Q: An arginine stands on one strand of the target, just ahead of a run of valines and an isoleucine. The protein is a DUF2187 domain-containing protein from Bacillales, possibly a single domain of it, and the binder is a 125-residue nanobody.

Target sequence: MTEETEKVSKGKKADVGDTISILSGSEKGKKGRVIVVRDNSVIVELGINPKKDEPIKTVISHKRYKVVK

Starting nanobody: QVQLVESGGGSVQAGGSLRLSCAASGSTSNIIAMGWFRQAPGKEREGVAALNVLSGTTYYADSVKGRFTVSLDNAKNTVYLQMNSLKPEDTALYYCAAYVLERSSRRSAELYTYWGQGTQVTVSA

In silico complex, binder last:
Amino acid sequence: MTEETEKVSKGKKADVGDTISILSGSEKGKKGRVIVVRDNSVIVELGINPKKDEPIKTVISHKRYKVVK
Amino acid sequence: QVQLVESGGGSVQAGGSLRLSCAASGSTSNIIAMGWFRQAPGKEREGVAALNVLSGTTYYADSVKGRFTVSLDNAKNTVYLQMNSLKPEDTALYYCAAYVLERSSRRSAELYTYWGQGTQVTVSA
């Protein structure tokens, strides 16, 4: 409750380390962990591509995800 | 800190099966993905299979699709690689990797990769 109240005043919904689910776009339905919080968006780690040994990262507006457990 | 211990390697004839295990210990709650890589003598390390912990989404190298299956036992913090229909070209040192998210500031975290020591798989013709 208290944390949600604090976040509402800034427009932020997720914090670093939170798990989110993407609500729209080509990555709709995917889950990931927040690695950077920006004023209007987060950078999310979606997983690892083992063929290239590269992390999969994407930038998601605060309006395009929901925080999940 | 995360420690990874692989097991299950060994020698088998072509057409055989092996199951690799990788047990994770330490600060395991922030592991976002675990995977298997392999390196044969004189070759570059290649990704074999991976599993994203939260989504359950899996990835496989084309050379192992349909033969290898990656899975996770959350209760034991252990990832498995079931290797069926093994071929001599699967001979390699197999490494477990864990991708761990560690907070670096109030607004950011960094992704670190932890590696096991490897377990040998040898497939005879």

What kind of evidence do we have?

A: Every structure is a model, and each verdict on whether binding strengthens, weakens or holds steady is computed rather than measured. Residues are numbered sequentially along each chain, with no antibody scheme. Substitutions are always in the nanobody, and each candidate is compared with the running best, initially the starting design.

Q: What does Ile32Tyr do in CDR1?

A: It scores far above the start and becomes the running best. The starting nanobody has no reliable placement on the target, whereas this one settles with Tyr32 against the target's Glu45 and Pro55. The broad ring probably supplies a contact surface that isoleucine cannot.

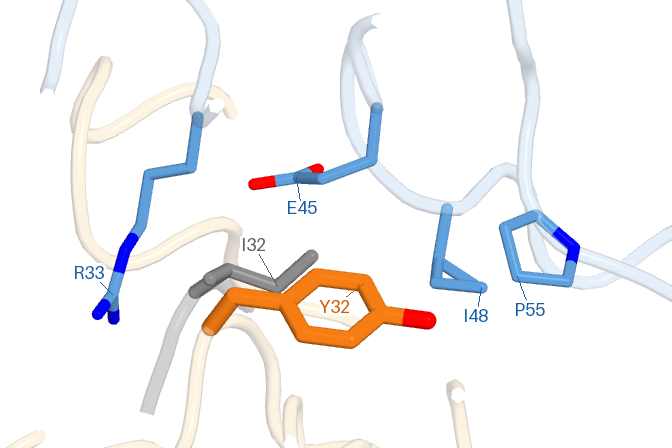
Ile32Tyr near the target's Arg33, Glu45, Ile48 and Pro55, with the old side chain gray, the new one orange and target residues blue, as in every close-up. In every panel, a dashed line is a polar contact in that particular model; the text goes by what most predictions agree on, which may be fewer bonds.

Q: And Ala33Gly, next door?

A: That falls far below the running best. The alanine's methyl group rests on the target's Ile48, and without it the model finds no dependable pose. Losing that small hydrophobic contact, or loosening the backbone, could be responsible.

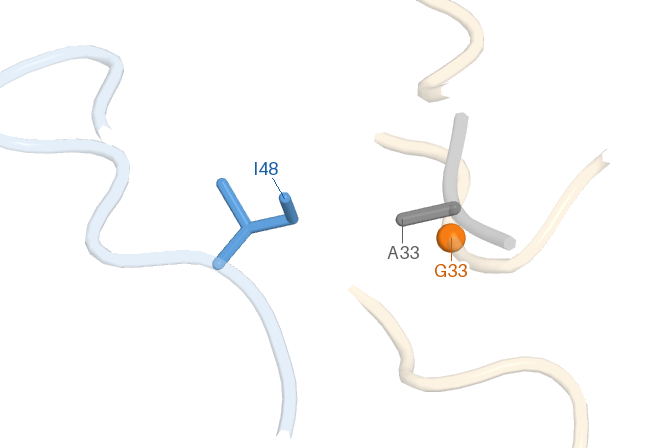
Ala33Gly beside the target's Ile48.

Q: How does Tyr59Thr fare in CDR2?

A: It scores far below. Tyr59 lies along the target's loop of Ile48, Asn49 and Pro50. Threonine is probably too short to cover that stretch, and the pose becomes uncertain.

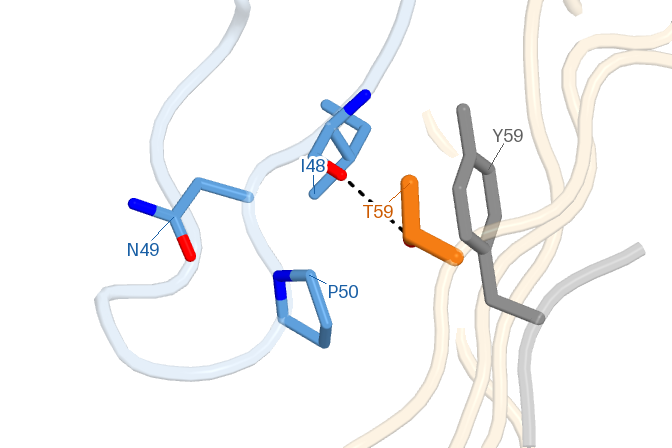
Tyr59Thr with the target's Ile48, Asn49 and Pro50.

Q: What about Tyr59Leu?

A: Also far below, with no clear pose. Leucine is hydrophobic but lacks a flat face, which suggests that the target's loop favors an aromatic ring, a common partner for proline.

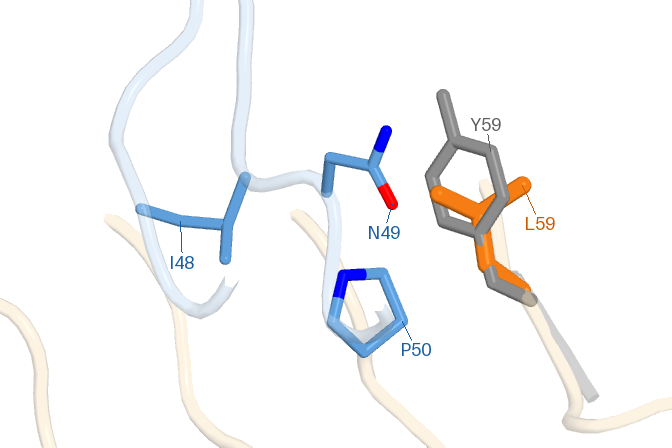
Tyr59Leu with the target's Ile48, Asn49 and Pro50.

Q: What happens with Leu111Tyr in CDR3?

A: The candidate scores far below the running best. Leu111 nestles against the target's Ile35 and Pro55, and with tyrosine the complex is no longer well defined. The larger ring may not fit there.

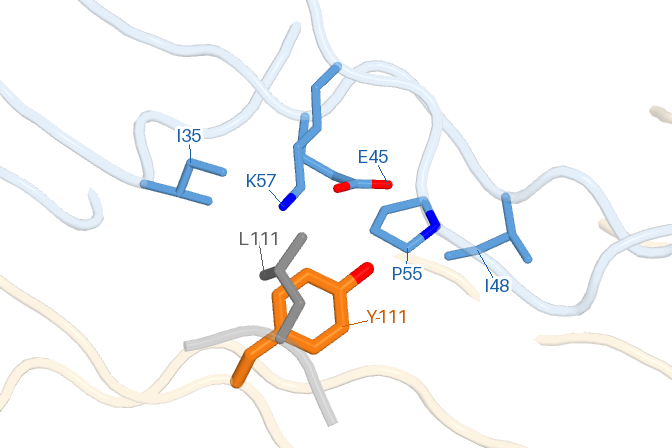
Leu111Tyr near the target's Ile35, Glu45, Ile48, Pro55 and Lys57.

Q: How about Ala33Gly/Leu54Asp, spanning CDR1 and CDR2?

A: The pair scores above the running best, and both substitutions are carried forward. Leu54 lies against the target's Thr19, Lys31 and Gly32. Asp54 instead hydrogen-bonds to Thr19 and forms a salt bridge with the target's Arg33, although it sits near the like-charged Glu45. Gly33 only grazes the target's Ile48, and the nanobody's Asn52 trades a hydrogen bond to that residue's backbone for one to Glu45. Since Ala33Gly alone scores far below, the aspartate appears to drive the gain.

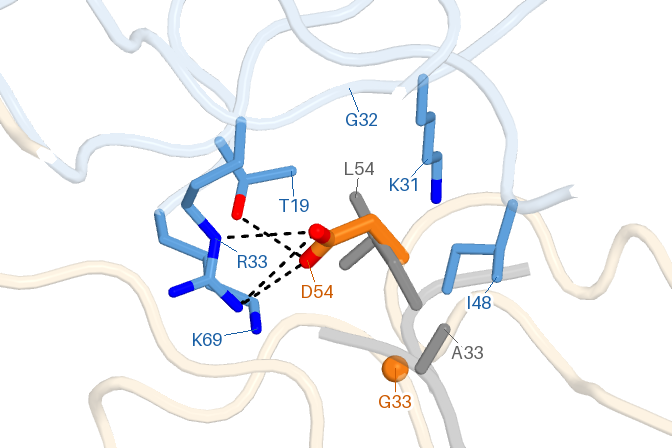
Leu54Asp and Ala33Gly with the target's Thr19, Lys31, Gly32, Arg33 and Ile48.

Q: What comes of Tyr99Phe/Arg107Lys/Leu111Asn, all in CDR3?

A: Together they score far below. Phe99 preserves the tyrosine's contact with the target's Ile48. Lys107 keeps a backbone hydrogen bond to the target's Val37 but loses the arginine's salt bridge to Asp39. Asn111 merely brushes the target's Ile35 and Pro55, where leucine sits snugly. Either loss could matter, and they cannot be separated here.

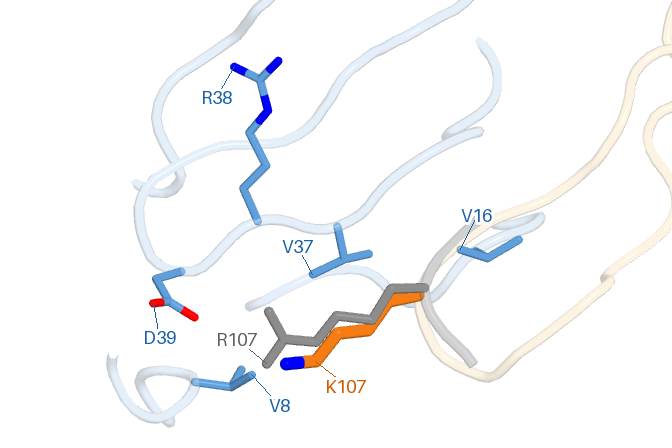
Arg107Lys near the target's Val16, Val37, Arg38 and Asp39.

Q: And Tyr59Trp/Glu102Arg/Ser108Ala?

A: This set scores above the running best and replaces it. In the preceding model Tyr59 touches the target's Pro50 and Lys51; Trp59 keeps both, extends to Asn49 and hydrogen-bonds to it. In CDR3, neither residue at 102 makes a lasting contact, and both at 108 only skim the target's Val16, Ile35 and Val36. The visible improvement is at the tryptophan, but no candidate isolates its contribution.

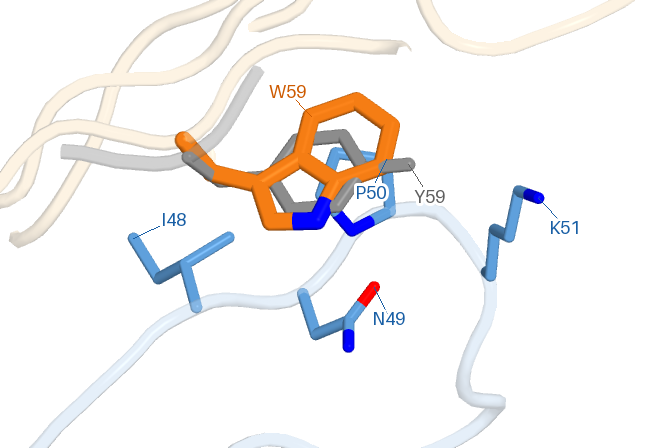
Tyr59Trp along the target's Ile48, Asn49, Pro50 and Lys51.

Q: Where does Asp54Glu/Leu101Thr/Arg106Gln land?

A: Far below the running best, without a trustworthy pose. It disturbs Asp54's bonds to the target's Thr19 and Arg33 and shortens Leu101, which lies over the target's Gly17, Arg33 and Ile35. Arg106 has only glancing contacts to lose. Altering two partners of the same target arginine may be costly.

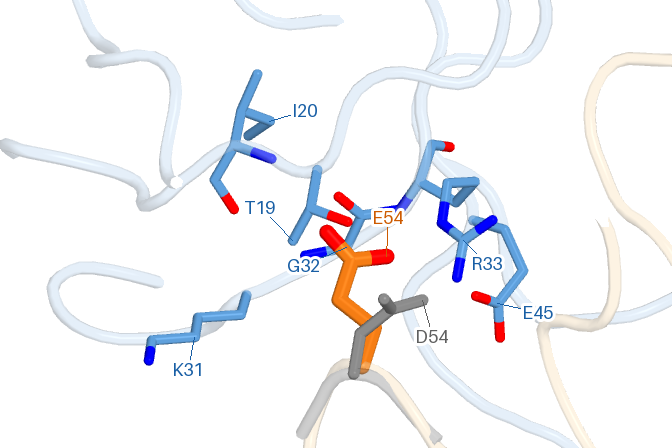
Asp54Glu, overlaid on the earlier design's pose, near the target's Thr19, Lys31, Arg33 and Glu45.

Q: What about Asp54Tyr/Trp59Ser/Leu101Asn?

A: It scores far below too, and its placement is unresolved. The charge facing the target's Arg33, the ring over its Pro50 and the hydrophobic cover on its Ile35 all disappear at once, so no single cause can be named.

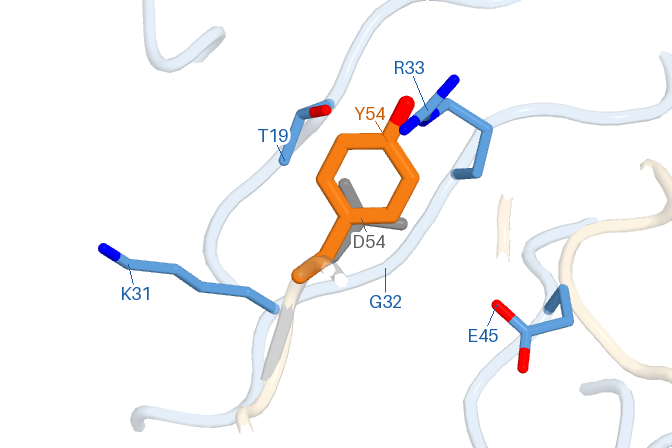
Asp54Tyr, overlaid on the earlier design's pose, near the target's Thr19, Lys31, Arg33 and Glu45.

Q: What does Asn52Ser do in CDR2?

A: It scores above the running best and is carried forward. Serine keeps the asparagine's hydrogen bond to the target's Glu45, while the nanobody's Ser55 and Thr57 gain hydrogen bonds to the backbone of the target's Leu46. The smaller side chain plausibly lets CDR2 settle closer, outweighing a lost salt bridge between the nanobody's Arg103 and the target's Asp15.

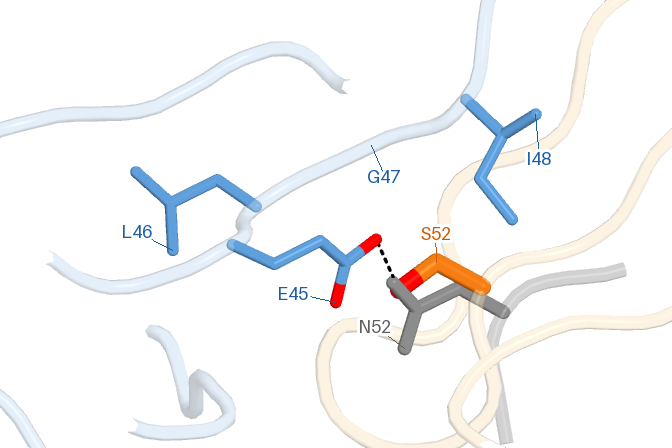
Asn52Ser beside the target's Glu45, Leu46, Gly47 and Ile48.

Q: And Arg106Tyr in CDR3?

A: That scores far below, and the pose becomes unreliable. Arg106 makes only faint contact with the target's Val16, so its contacts do not explain the drop.

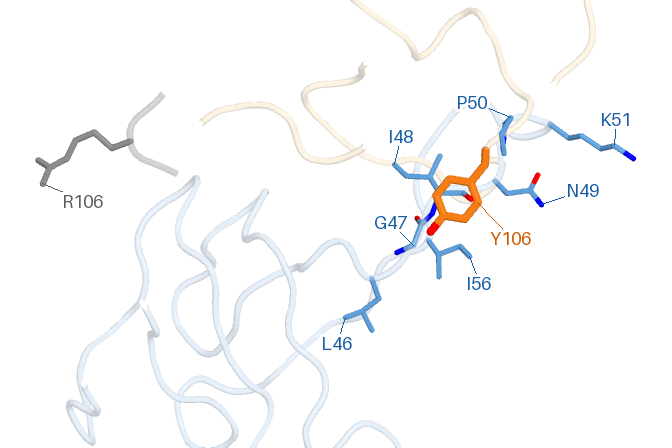
Arg106Tyr, overlaid on the earlier design's pose, with the target's Leu46 to Lys51 and Ile56.

Q: How does Trp59Asp compare?

A: It comes in far below the running best, with no settled pose. Tryptophan covers the target's Asn49, Pro50 and Lys51 and hydrogen-bonds to Asn49. Aspartate could in principle pair with the lysine, but that apparently cannot replace a broad ring.

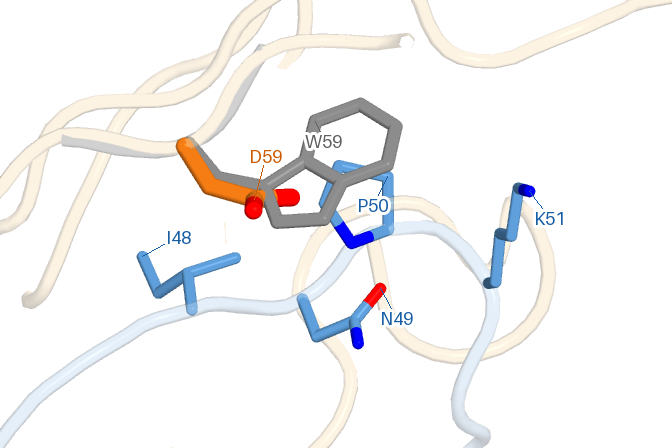
Trp59Asp, overlaid on the earlier design's pose, with the target's Ile48, Asn49, Pro50 and Lys51.

Q: What is the result of Ser55Glu/Arg103Thr/Ala109Pro?

A: A score far below, and no convincing placement. All three original residues hydrogen-bond to the target's backbone: Ser55 at Lys31 and Leu46, Arg103 at Val16, and Ala109 at Ile35. Glutamate may crowd the first site, threonine may fall short of the second, and proline, lacking a backbone NH, may disrupt the third. Their individual effects are unknown.

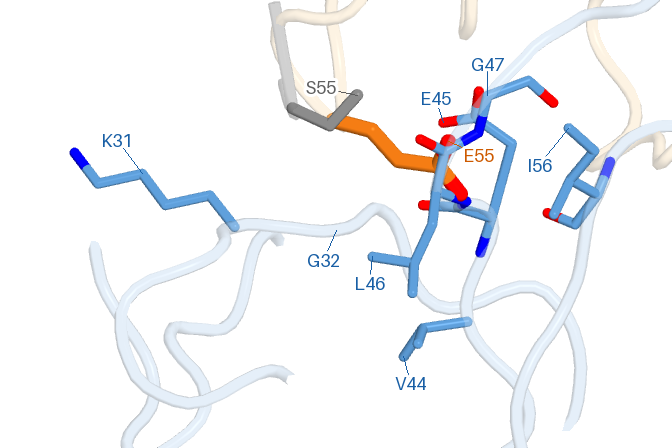
Ser55Glu, overlaid on the earlier design's pose, near the target's Lys31, Gly32, Glu45 and Leu46.

Q: And Gly33Phe/Ser55Arg/Leu111Ser?

A: These also score far below and leave the pose in doubt. Bulky side chains replace Gly33, close to the target's Ile48, and Ser55, against its Leu46, while the leucine touching its Pro55 shrinks. Crowding, lost hydrophobic contact or both could be at work.

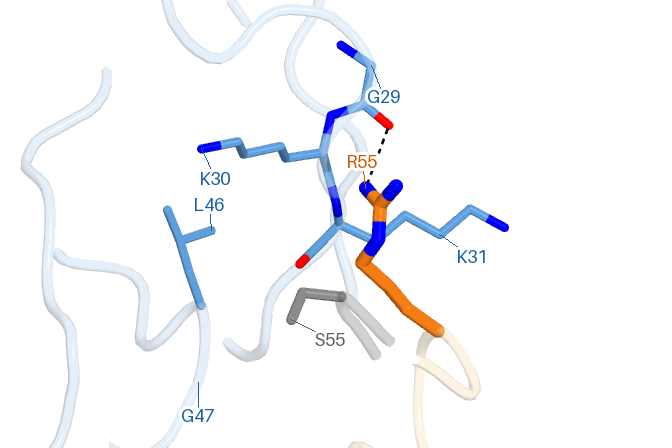
Ser55Arg near the target's Gly29, Lys30, Lys31, Leu46 and Gly47.

Q: What happens with Trp59Ile?

A: It scores far below the running best. The nanobody still docks, but isoleucine reaches only the target's Pro50, giving up Lys51 and the hydrogen bond to Asn49. The nanobody's Ile31 also loses its backbone hydrogen bond to the target's Arg33. As with leucine, hydrophobicity alone seems insufficient at this position.

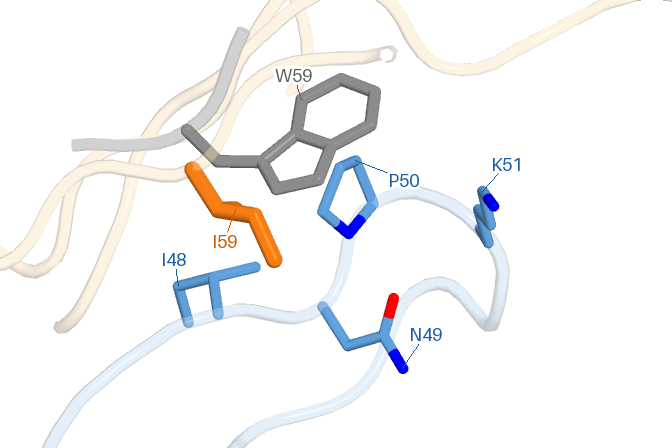
Trp59Ile with the target's Ile48, Asn49, Pro50 and Lys51.

Q: How does Ala50Leu/Asp54Glu do, both in CDR2?

A: The pair scores far below, although the main contacts survive. Leu50 touches the target's Ile48 and Pro50 just as alanine does, and Glu54 retains the bonds to its Thr19 and Arg33. However, Glu54 leaves the target's Lys31 and Gly32, and the nanobody's Tyr32 loses touch with the target's Arg33 and Pro55. The added bulk at either position may shift the fit.

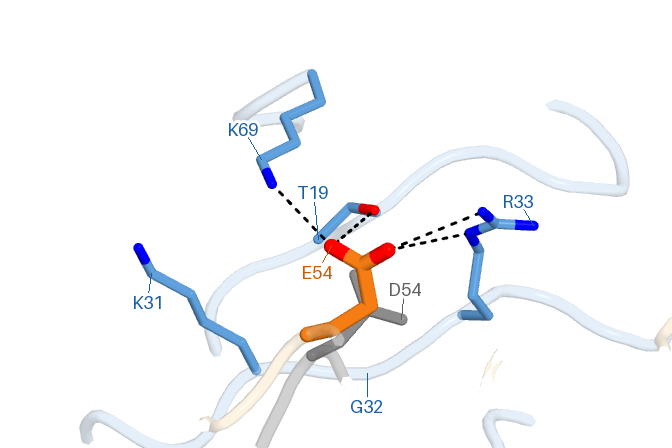
Asp54Glu with the target's Thr19, Lys31, Gly32 and Arg33.

Q: What about Tyr32Ile/Asp54Leu/Trp59Tyr?

A: Restoring these starting residues scores far below the running best. Ile32 loses the target's Pro55. Leu54 still lies against the target's Thr19 and Arg33 but can form neither the hydrogen bond nor the salt bridge. Tyr59 meets only the target's Pro50. Hydrogen bonds from the CDR1 backbone to the target's Arg33 vanish too, suggesting a generally looser interface.

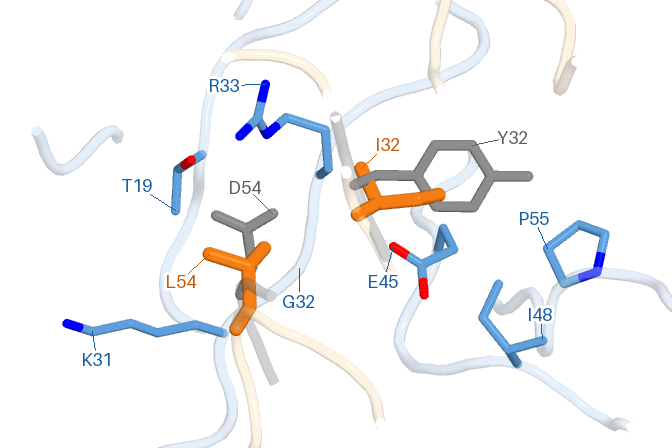
Asp54Leu and Tyr32Ile with the target's Thr19, Arg33, Glu45, Ile48 and Pro55.

Q: And Thr57Trp in CDR2?

A: It scores far below. Tryptophan gains contact with the target's Gly47 and Ile56 but forfeits threonine's hydrogen bond to the Leu46 backbone. The nanobody's Ser55 also stops resting on that leucine, so the ring probably displaces a close polar fit.

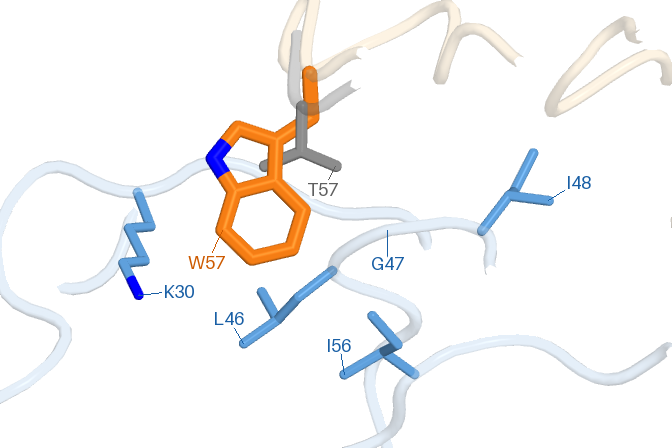
Thr57Trp near the target's Lys30, Leu46, Gly47, Ile48 and Ile56.

Q: Which design is best overall?

A: The one carrying Ile32Tyr/Ala33Gly/Asn52Ser/Leu54Asp/Tyr59Trp/Glu102Arg/Ser108Ala. It scores far above the start, and its interface is predicted with confidence.

Final nanobody: QVQLVESGGGSVQAGGSLRLSCAASGSTSNIYGMGWFRQAPGKEREGVAALSVDSGTTWYADSVKGRFTVSLDNAKNTVYLQMNSLKPEDTALYYCAAYVLRRSSRRAAELYTYWGQGTQVTVSA

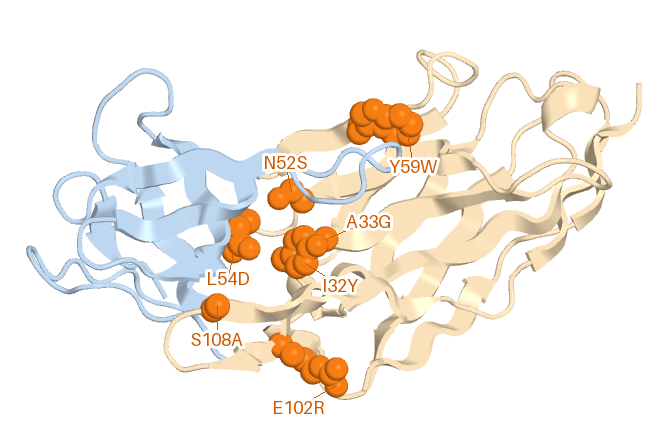
The final complex, with the target pale blue, the nanobody pale orange and the side chains that differ from the start as orange spheres.

Q: What does this target want from a binder?

A: The predictions favor two aromatic anchors: tyrosine at binder position 32, against the target's Arg33, Glu45, Ile48 and Pro55, and a broad ring at 59, with tryptophan covering the target's Asn49, Pro50 and Lys51. They favor aspartate at 54 to engage the target's Thr19 and Arg33, and small hydroxyl-bearing residues at 52, 55 and 57 to hydrogen-bond with its Glu45 and the Leu46 backbone.

In CDR3, the modelled interface uses Leu101 against the target's Gly17 and Arg33, Leu111 against its Pro55, and Arg107 opposite its Asp39. The backbone at binder positions 107 and 109 pairs with the target's strand at Val37 and Ile35.

The predictions argue against non-aromatic residues at binder position 59, tryptophan at 57, tyrosine at 106 or 111, and glycine at 33 while 54 is still leucine. With less certainty, because those substitutions come in groups, they also discourage enlarging 33, 50, 54 or 55, making 101 or 111 polar, and putting proline at 109.